The target here is an HTH arsR-type domain-containing protein from bacteria, a member of a family best known for DNA-binding repressors. The binder is a small helical protein of 68 residues.

Target sequence: MNKVEQILKILSDKNRLRIYKMLEAKRCCVCEIAYVLQIKQPSVSQHLKKMKDAGLIMSEQEGLWTNYYLTPTSQPYEKILLSVLSEWLGSDEIIQKDIEQIKSVDREMIPKE

Starting binder sequence: MSEEFEERIDRLLRRMVRLSPSMYRFYRDMRAFLAMLGDDEASRRVRRAIIEMLRVMLEMMRESARRR

Modelled complex:
């Protein structure tokens, strides 16, 4: 139950809910997520750190890029909760646009700030 | 009391269904998840956290509706 509470608290944020669905669609780096969310990369990094510290996401190094992805879970309550949430998020129009954008973004073509 | 949290969760879920009838499956599945929780302190914290998450979700749904 403590892990379920922690997951719920992490996902009680609009941007983190959007990030969660983007990472469900593909592995993403900070710049791709920031481009889609239209917020600064340090803000995205803060969200990713909170999600990673909670065990919701993991990262791997790909050359100079750090790619993030969803942590597989085997715990029953976590699986049920995340499945219910994922189904709802997939029907939200803001989330649908995020998924389209993150799938089409070319991180090599993102303007530098 | 868990009954107060349950009533608040139910009200939030019903608002979501009124905003989008397709949310009935989410309502049903969320109610099934809640039925697995007990009355201990950990379960109360989970119910409280669900209320906060549902508030965020409802705000996102209202924002999406305004953009239509």
């Amino acid at each position: 139950m403590n892990k379920v509470e922690q997951i719920l608290k992490i996902l009680s944020d609009k941007n983190r809910l959007r990030i969660y669905k983007m990472l469900e669609a593909k592995r993403c780096c900070v710049c791709e997520i920031a481009y889609v969310l239209q917020i600064k990369q340090p803000s995205v990094s803060q969200h990713l750190k909170k999600m990673k510290d909670a065990g919701l996401i993991m990262s791997e190094q790909e050359g100079l890029w750090t790619n993030y992805y969803l942590t597989p879970t085997s715990q029953p309550y976590e699986k049920i909760l995340l499945s219910v949430l994922s189904e709802w998020l997939g029907s939200d129009e803001i989330i649908q646009k995020d998924i389209e954008q993150i799938k089409s973004v070319d991180r090599e073509m993102i303007p530098k700030e | 009391m868990s009954e107060e949290f349950e009533e608040r969760i139910d009200r939030l879920l019903r608002r979501m269904v009124r905003l989008s009838p397709s949310m009935y499956r989410f309502y049903r599945d969320m109610r099934a998840f809640l039925a697995m929780l007990g009355d201990d302190e950990a379960s109360r914290r989970v119910r409280r956290a669900i209320i906060e998450m549902l508030r965020v979700m409802l705000e996102m749904m209202r924002e999406s509706a305004r953009r239509r």

The starting design lays its second and third helices against the target, while its first helix stays mostly clear. From helix 2, the binder's Met23 and Phe26 pack on the target's Trp88, and Phe33 and Met36 reach the target's Tyr77 and Ile80. From helix 3, Val46, Ala49, Ile50 and Met53 run along the target's first helix, touching residues such as Val4 and Leu8, and Met57, Met60 and Met61 close around Trp88. Charged residues frame this greasy core. The binder's Arg25 pairs with the target's Glu87, Arg45 with Glu5, Glu63 with Lys14 and Arg68 with Glu93. One binder residue, Asp29, sits close to Glu87, which carries the same charge.

Everything reported below, structures and binding outcomes alike, comes from computer prediction and not from laboratory measurement. Each round changes the reference, meaning the best design so far, and asks how the variant compares.

### Round 1: Glu52→Lys

Would swapping the reference for the Glu52→Lys variant improve the predicted binding to the target?

Prediction: No, it's a lateral change, and the reference stays as it was. Glu52 sits on helix 3 at the rim of the interface, where it only grazes the target's Ser12. The lysine does the same. The mutation reverses a charge, but Ser12 is uncharged, which may be why so little changes.

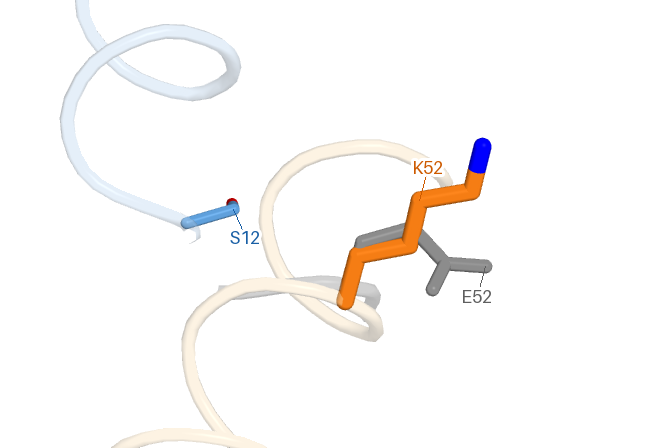
Close-up of Glu52→Lys beside the target's Ser12, with the old side chain in gray, the new one in orange and the target residue in blue. Here and below, any dashes link polar atoms that lie close in one sampled model; a bond that most other predictions lack is treated as absent in the text.

### Round 2: Phe26→Met/Phe33→Leu

Which direction does the predicted affinity for the target move with Phe26→Met/Phe33→Leu?

Prediction: Downward, and a long way; the reference is kept. Both residues sit on helix 2. In the reference, Phe26 packs on the target's Val84 and Trp88, and Phe33 on Tyr77, Ile80 and Leu81. The variant gives no reliable placement on the target, so there are no new contacts to compare. Losing two aromatic rings from a greasy surface may be the cause, but the pair can't be separated.

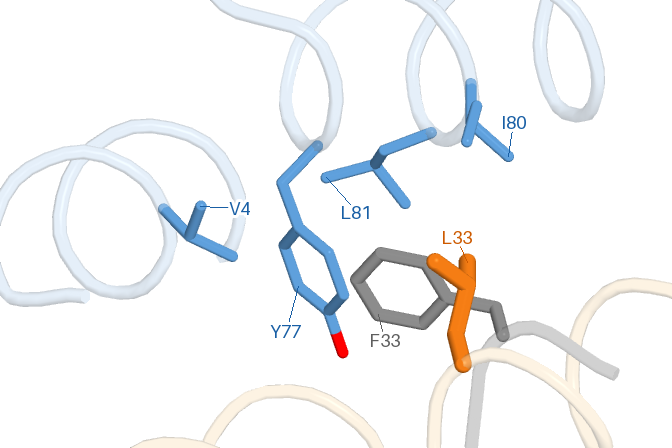
Close-up of Phe33→Leu with the target's Val4, Tyr77, Ile80 and Leu81.

### Round 3: Met57→Ile/Ser64→Ala

Classify the Met57→Ile/Ser64→Ala variant as affinity-enhancing, affinity-reducing or neutral toward the target.

Prediction: Affinity-reducing, so the reference does not change. On helix 3, Met57 packs on the target's Leu85 and Trp88, while isoleucine keeps only Trp88. Further along the helix, Ser64 gives up its hydrogen bond to the target's Asp92, and alanine just brushes Glu93. The binder's Arg68 also loses its packing on Glu93. Isoleucine's shorter reach and alanine's lack of a polar group could each contribute, and this round alone can't say which matters.

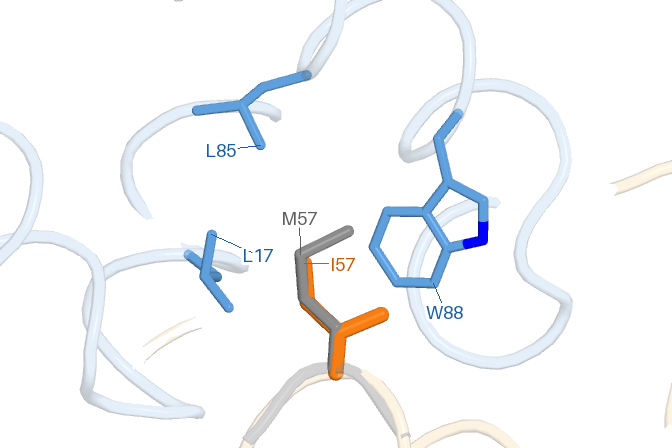
Close-up of Met57→Ile with the target's Leu17, Leu85 and Trp88.

### Round 4: Glu63→Gln

How would you rate Glu63→Gln as a modification to the binder's predicted binding?

Prediction: Harmful, most likely, and the reference holds. Glu63, on helix 3, forms a salt bridge with the target's Lys14 and packs on Ile94. Glutamine still hydrogen-bonds to Lys14, but the contact with Ile94 is gone, as is Arg68's packing on Glu93. Glutamine is almost the same size as glutamate but has no charge, so the likeliest reason is a weaker answer to the lysine.

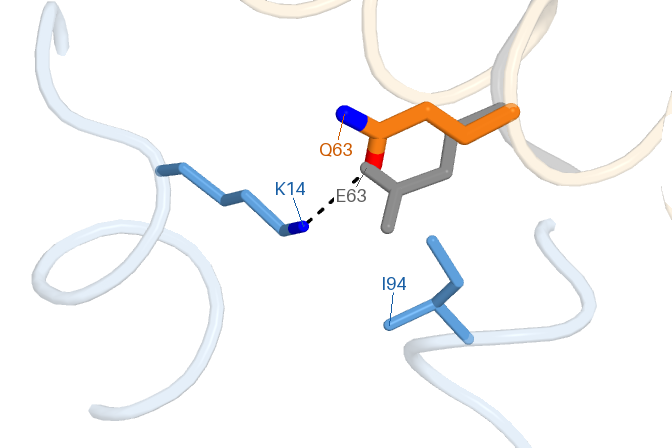
Close-up of Glu63→Gln with the target's Lys14 and Ile94.

### Round 5: Arg45→Lys

Does the Arg45→Lys mutation make this design a weaker binder of the target?

Prediction: Not weaker, just equivalent, with the reference unchanged. Arg45 lies near the start of helix 3, where it hydrogen-bonds to the target's Asn2 and both packs on and pairs with Glu5. Lysine keeps only the packing on Glu5. On paper that is a loss, yet no cost is predicted. Lysine does preserve the positive charge near Glu5, which may be enough here.

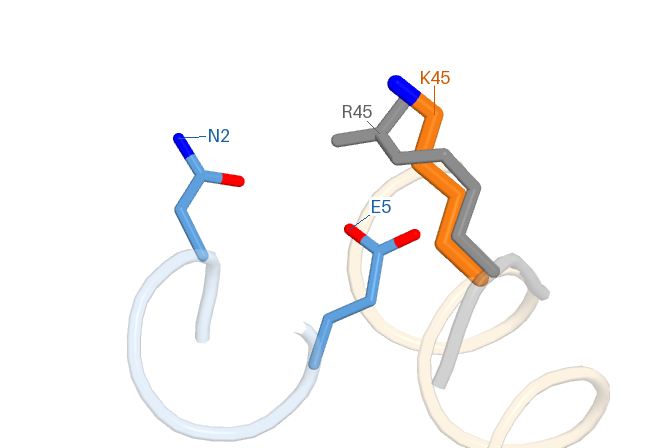
Close-up of Arg45→Lys with the target's Asn2 and Glu5.

### Round 6: Met57→Asp

Would the Met57→Asp variant be an improvement on the reference against this target?

Prediction: No, a severe setback, and the reference stands. Met57 is the helix 3 residue that packs on the target's Leu85 and Trp88. With aspartate there, the model no longer settles on a dependable pose. The probable reason is polarity: a short, charged side chain is a poor partner for leucine and tryptophan.

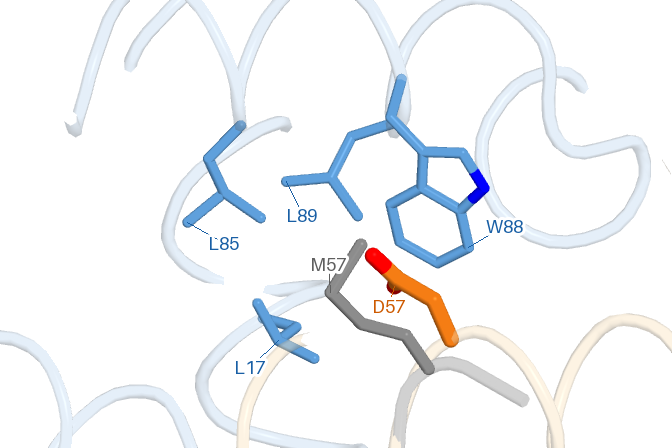
Close-up of Met57→Asp, laid onto the earlier design's pose, with the target's Leu17, Leu85, Trp88 and Leu89.

### Round 7: Met36→Leu

Which way does the predicted affinity go with Met36→Leu?

Prediction: Nowhere; it stays put, and so does the reference. Met36 sits toward the end of helix 2 and packs on the target's Tyr77 and Ile80. Leucine holds on to Tyr77 but not Ile80, and elsewhere the binder's Arg25 drops its salt bridge with Glu87. Both side chains are nonpolar and similar in size, which fits a small effect.

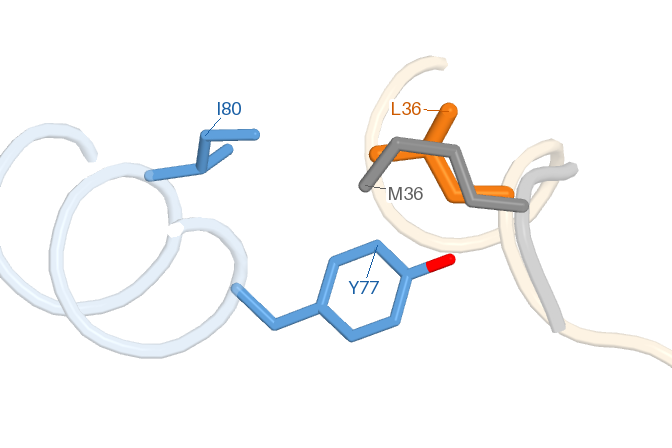
Close-up of Met36→Leu with the target's Tyr77 and Ile80.

### Round 8: Met16→Gln/Met60→Pro

Is the Met16→Gln/Met60→Pro variant affinity-enhancing, affinity-reducing or neutral toward the target?

Prediction: Affinity-reducing, strongly so; the reference is retained. Met16, on helix 1, only skims the target's Trp88. Met60, on helix 3, is far more involved, packing on Lys14, Leu17, Trp88 and Ile95. The variant has no trustworthy pose. Proline's smaller side chain would cover less of that surface, but with two mutations made together the blame can't be assigned.

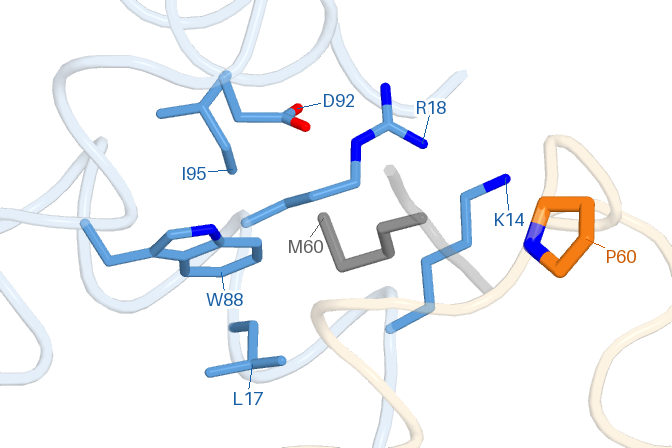
Close-up of Met60→Pro, laid onto the earlier design's pose, with the target's Lys14, Leu17, Arg18, Trp88, Asp92 and Ile95.

### Round 9: Leu37→Ala/Arg68→Met

What rating does Leu37→Ala/Arg68→Met deserve as a modification to the binder's predicted binding?

Prediction: Harmful, most likely, so the reference carries on. Leu37, in the loop after helix 2, packs on the target's Met1, and alanine scarcely reaches it. Arg68, at the binder's far end, packs on and forms a salt bridge with Glu93; methionine keeps the packing alone. One mutation trims a greasy side chain and the other removes a charge. Either could weaken binding, and the pair leaves that open.

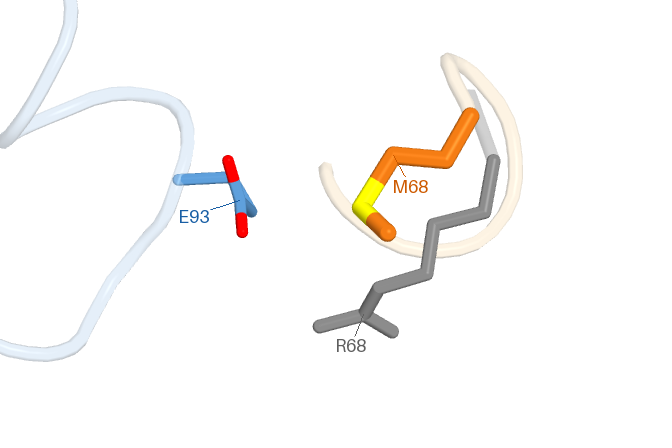
Close-up of Arg68→Met with the target's Glu93.

### Round 10: Met60→Glu

Does Met60→Glu leave us with a weaker predicted binder of the target?

Prediction: Yes, a much weaker binder, and the reference remains. Met60 packs on the target's Lys14, Leu17, Trp88 and Ile95, and with glutamate no firm pose emerges. Lys14 might seem to invite a negative charge, but most of the surroundings are nonpolar, which probably makes a charged side chain costly here.

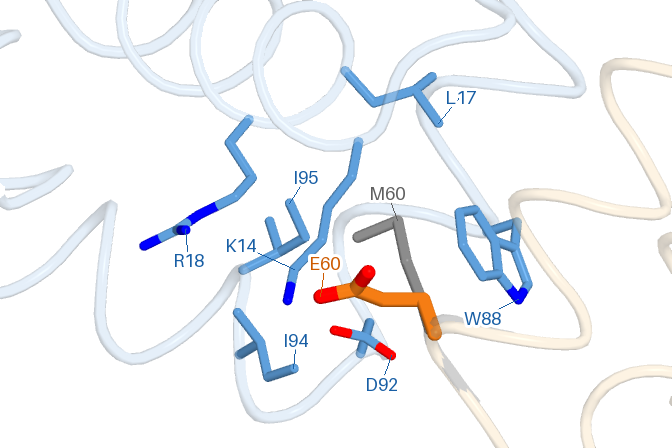
Close-up of Met60→Glu, laid onto the earlier design's pose, with the target's Lys14, Leu17, Arg18, Trp88, Asp92, Ile94 and Ile95.

### Round 11: Asp39→Glu/Ser64→Ala

Would trading the reference for the Asp39→Glu/Ser64→Ala variant improve predicted binding?

Prediction: No, it's a lateral change, and the reference is untouched. Asp39 lies in a loop with no steady contact to the target, and glutamate has none either. At position 64, the hydrogen bond to the target's Asp92 gives way to packing on Glu93. Arg68 loses its own packing on Glu93, while the binder's Met30 picks up Val84. These gains and losses may simply balance.

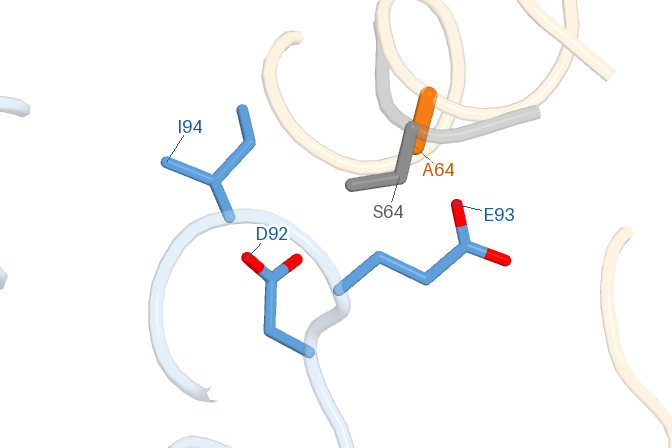
Close-up of Ser64→Ala with the target's Asp92, Glu93 and Ile94.

### Round 12: Arg45→Tyr/Met57→Ile

Which direction does the predicted affinity take with Arg45→Tyr/Met57→Ile?

Prediction: Downward, by a large margin, leaving the reference in place. Arg45 engages the target's Asn2 and Glu5, and Met57 packs on Leu85 and Trp88. The variant yields no confident placement. Tyrosine lacks the positive charge that lysine kept in round 5, which may matter beside Glu5. Still, Met57→Ile is present too, and the drop belongs to the pair.

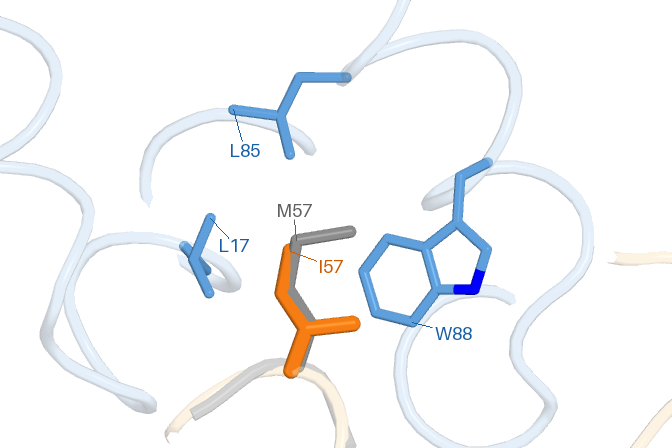
Close-up of Met57→Ile with the target's Leu17, Leu85 and Trp88.

### Round 13: Met60→Phe

Classify the Met60→Phe variant: affinity-enhancing, affinity-reducing or neutral toward the target?

Prediction: Affinity-reducing, and the reference stays. Phenylalanine keeps the packing on the target's Lys14, Trp88 and Ile95, gains Arg18, Asp92 and Ile94, and loses Leu17. The list of contacts grows while the predicted binding falls, so contacts alone don't explain the result. One possibility is that a bulky aromatic ring suits this spot less well than methionine.

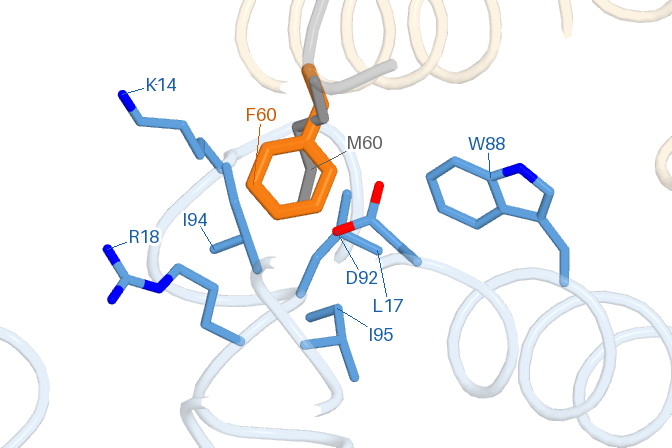
Close-up of Met60→Phe with the target's Lys14, Leu17, Arg18, Trp88, Asp92, Ile94 and Ile95.

### Round 14: Ser64→Ala

How does Ser64→Ala, on its own, rate as a modification to the binder's predicted binding?

Prediction: Neutral, most likely; the reference is still the same. The hydrogen bond to the target's Asp92 disappears, alanine packs on Glu93, and Arg68 loses its packing there. The new nonpolar contact may offset the lost polar one. This also sheds light on round 3: since Ser64→Ala alone costs nothing noticeable, suspicion in that pair shifts toward Met57→Ile.

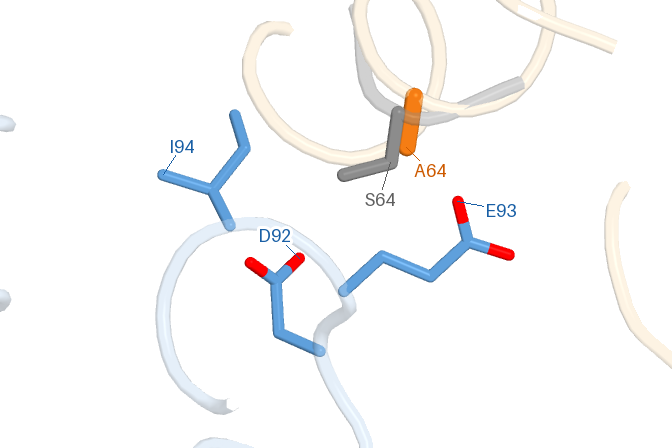
Close-up of Ser64→Ala as a single mutation, with the target's Asp92, Glu93 and Ile94.

### Round 15: Phe5→Leu/Ser20→Asp

Does Phe5→Leu/Ser20→Asp turn this design into a weaker predicted binder of the target?

Prediction: Not weaker; stronger, in fact. Both mutations are carried forward, and this variant becomes the reference. Phe5, on helix 1, has no steady contact with the target before or after. Ser20, in the loop before helix 2, had none either, but aspartate hydrogen-bonds to the target's Ser91. Phe26 also gains packing on Leu85, while Arg25 loses its salt bridge with Glu87. The new polar contact is a plausible source of the gain, though the two mutations were not tested apart.

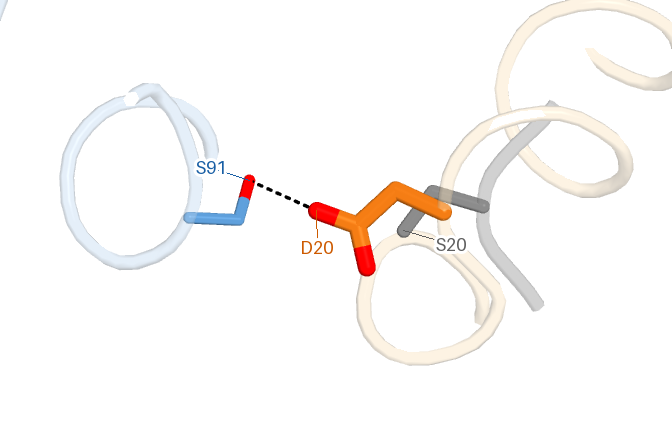
Close-up of Ser20→Asp with the target's Ser91.

### Round 16: Phe26→Tyr/Glu63→His

Would the Phe26→Tyr/Glu63→His variant improve on the new reference against the target?

Prediction: No, a major setback, and the round 15 design remains the reference. Phe26 now packs on the target's Val84, Leu85 and Trp88; tyrosine keeps Trp88 and adds Glu87 but loses the other two. Histidine at 63 still packs on Ile94 but gives up the salt bridge with Lys14. New packing by the binder's Leu13 and Met16 on Trp88, and by Val46 on Met1, does not compensate. Losing the negative charge opposite Lys14 probably hurts, as in round 4, but tyrosine's share is unknown.

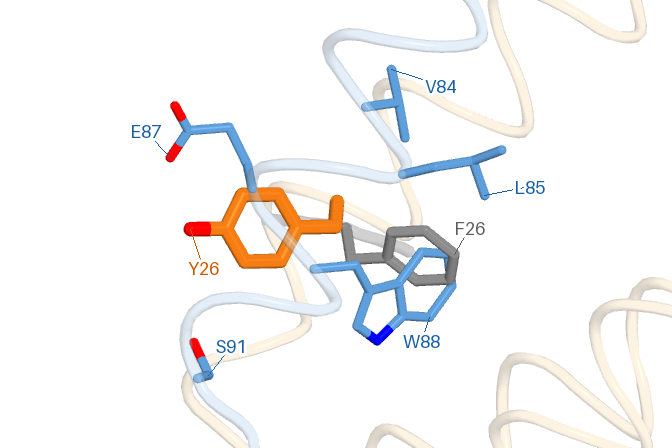
Close-up of Phe26→Tyr with the target's Val84, Leu85, Glu87, Trp88 and Ser91.

### Round 17: Met36→Leu, on the current reference

Which way does the predicted affinity move when Met36→Leu is made in this background?

Prediction: Upward. The mutation is kept, and the reference now carries Phe5→Leu, Ser20→Asp and Met36→Leu. This time leucine packs on both Tyr77 and Ile80 of the target, as methionine did, whereas in round 7 it held only Tyr77. Val56 gains packing on Leu17, and Phe26 loses Leu85. Leucine is nonpolar and suits this greasy patch, but the benefit appears to depend on the rest of the design.

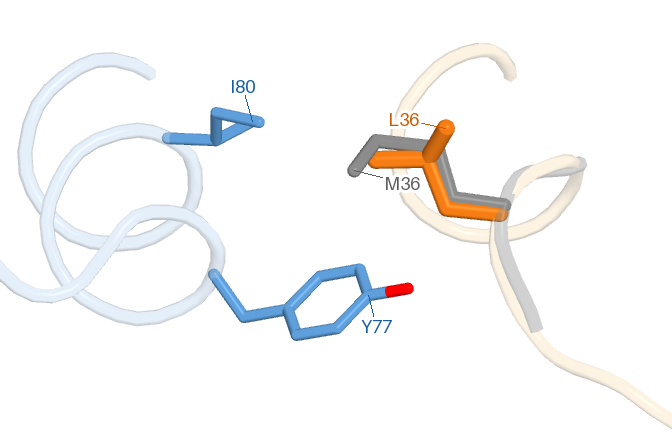
Close-up of Met36→Leu in the updated design, with the target's Tyr77 and Ile80.

### Round 18: Asp29→Ala

Is the Asp29→Ala variant affinity-enhancing, affinity-reducing or neutral toward the target?

Prediction: Neutral, so the reference is unchanged. Asp29, on helix 2, packs on the target's Val84 and Glu87 despite sharing Glu87's negative charge. Alanine keeps Val84 only. Removing a like charge might be expected to help, but no gain is predicted; perhaps the lost packing cancels the relief.

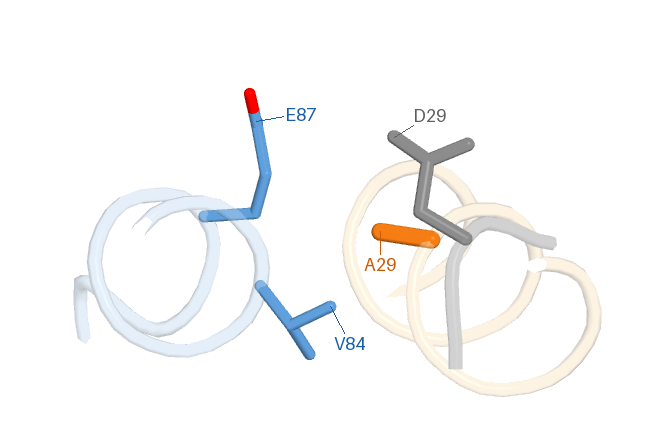
Close-up of Asp29→Ala with the target's Val84 and Glu87.

### Round 19: Met60→Gly

How would you rate Met60→Gly as a modification to the binder's predicted binding?

Prediction: Harmful, most likely, and severely so; the reference is not replaced. Met60 packs on the target's Lys14, Leu17, Arg18, Trp88 and Ile95. Glycine has no side chain to fill that space, which probably explains why no dependable pose is found.

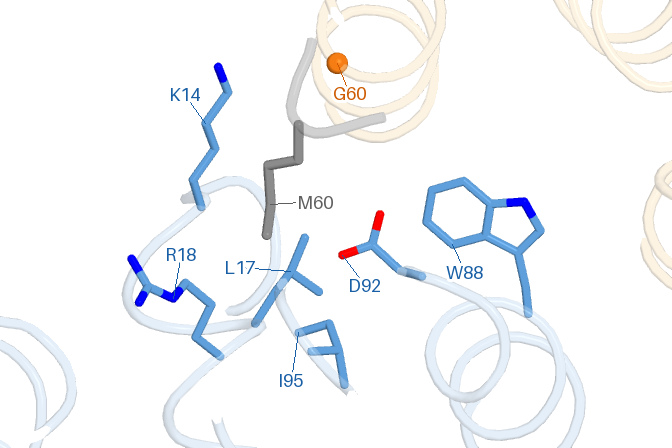
Close-up of Met60→Gly with the target's Lys14, Leu17, Arg18, Trp88, Asp92 and Ile95.

### The final design

The best design is the one from round 17, carrying Phe5→Leu, Ser20→Asp and Met36→Leu. It is predicted to bind far better than the starting design, and its modelled interface is confident.

Final binder sequence: MSEELEERIDRLLRRMVRLDPSMYRFYRDMRAFLALLGDDEASRRVRRAIIEMLRVMLEMMRESARRR

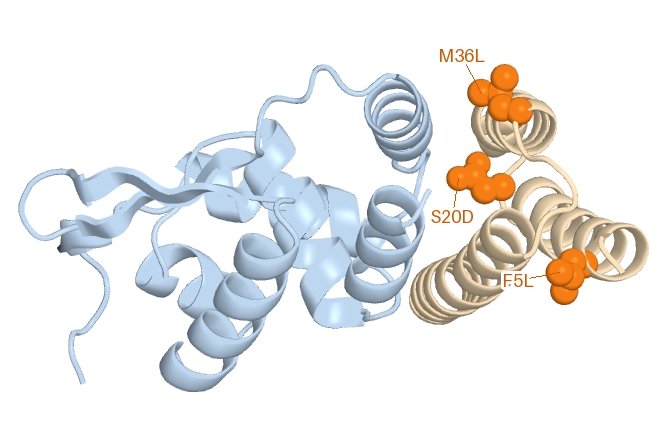
The whole final complex, with the target in pale blue, the binder in pale orange and the side chains that differ from the start as orange spheres.

### What this target wants from a binder

The predictions favor a greasy core built around the target's Trp88. Position 60 is the clearest case. Methionine is preferred there, glycine and glutamate fail badly, and even phenylalanine, large and nonpolar, does worse. Position 57 also wants a nonpolar side chain: aspartate is ruled out, and isoleucine appears only in pairs that fared poorly. Phe26 and Phe33 are best left alone, though their mutations were only tried in company. At position 36, leucine is at least as good as methionine, and better in the final background.

Around that core, charge should answer charge. Position 63 favors glutamate opposite the target's Lys14, since even glutamine weakens the prediction. Position 45 tolerates lysine in place of arginine near Glu5, while tyrosine is doubtful. Arg68 and Leu37 seem worth keeping, but they were only changed together. Aspartate at position 20, which reaches Ser91, is a promising addition whose own share remains untested.

Positions 52, 64 and 29 are forgiving of the changes tried. What to avoid, above all, is putting a charge, or an empty space, where the binder meets Trp88 and its nonpolar neighbors.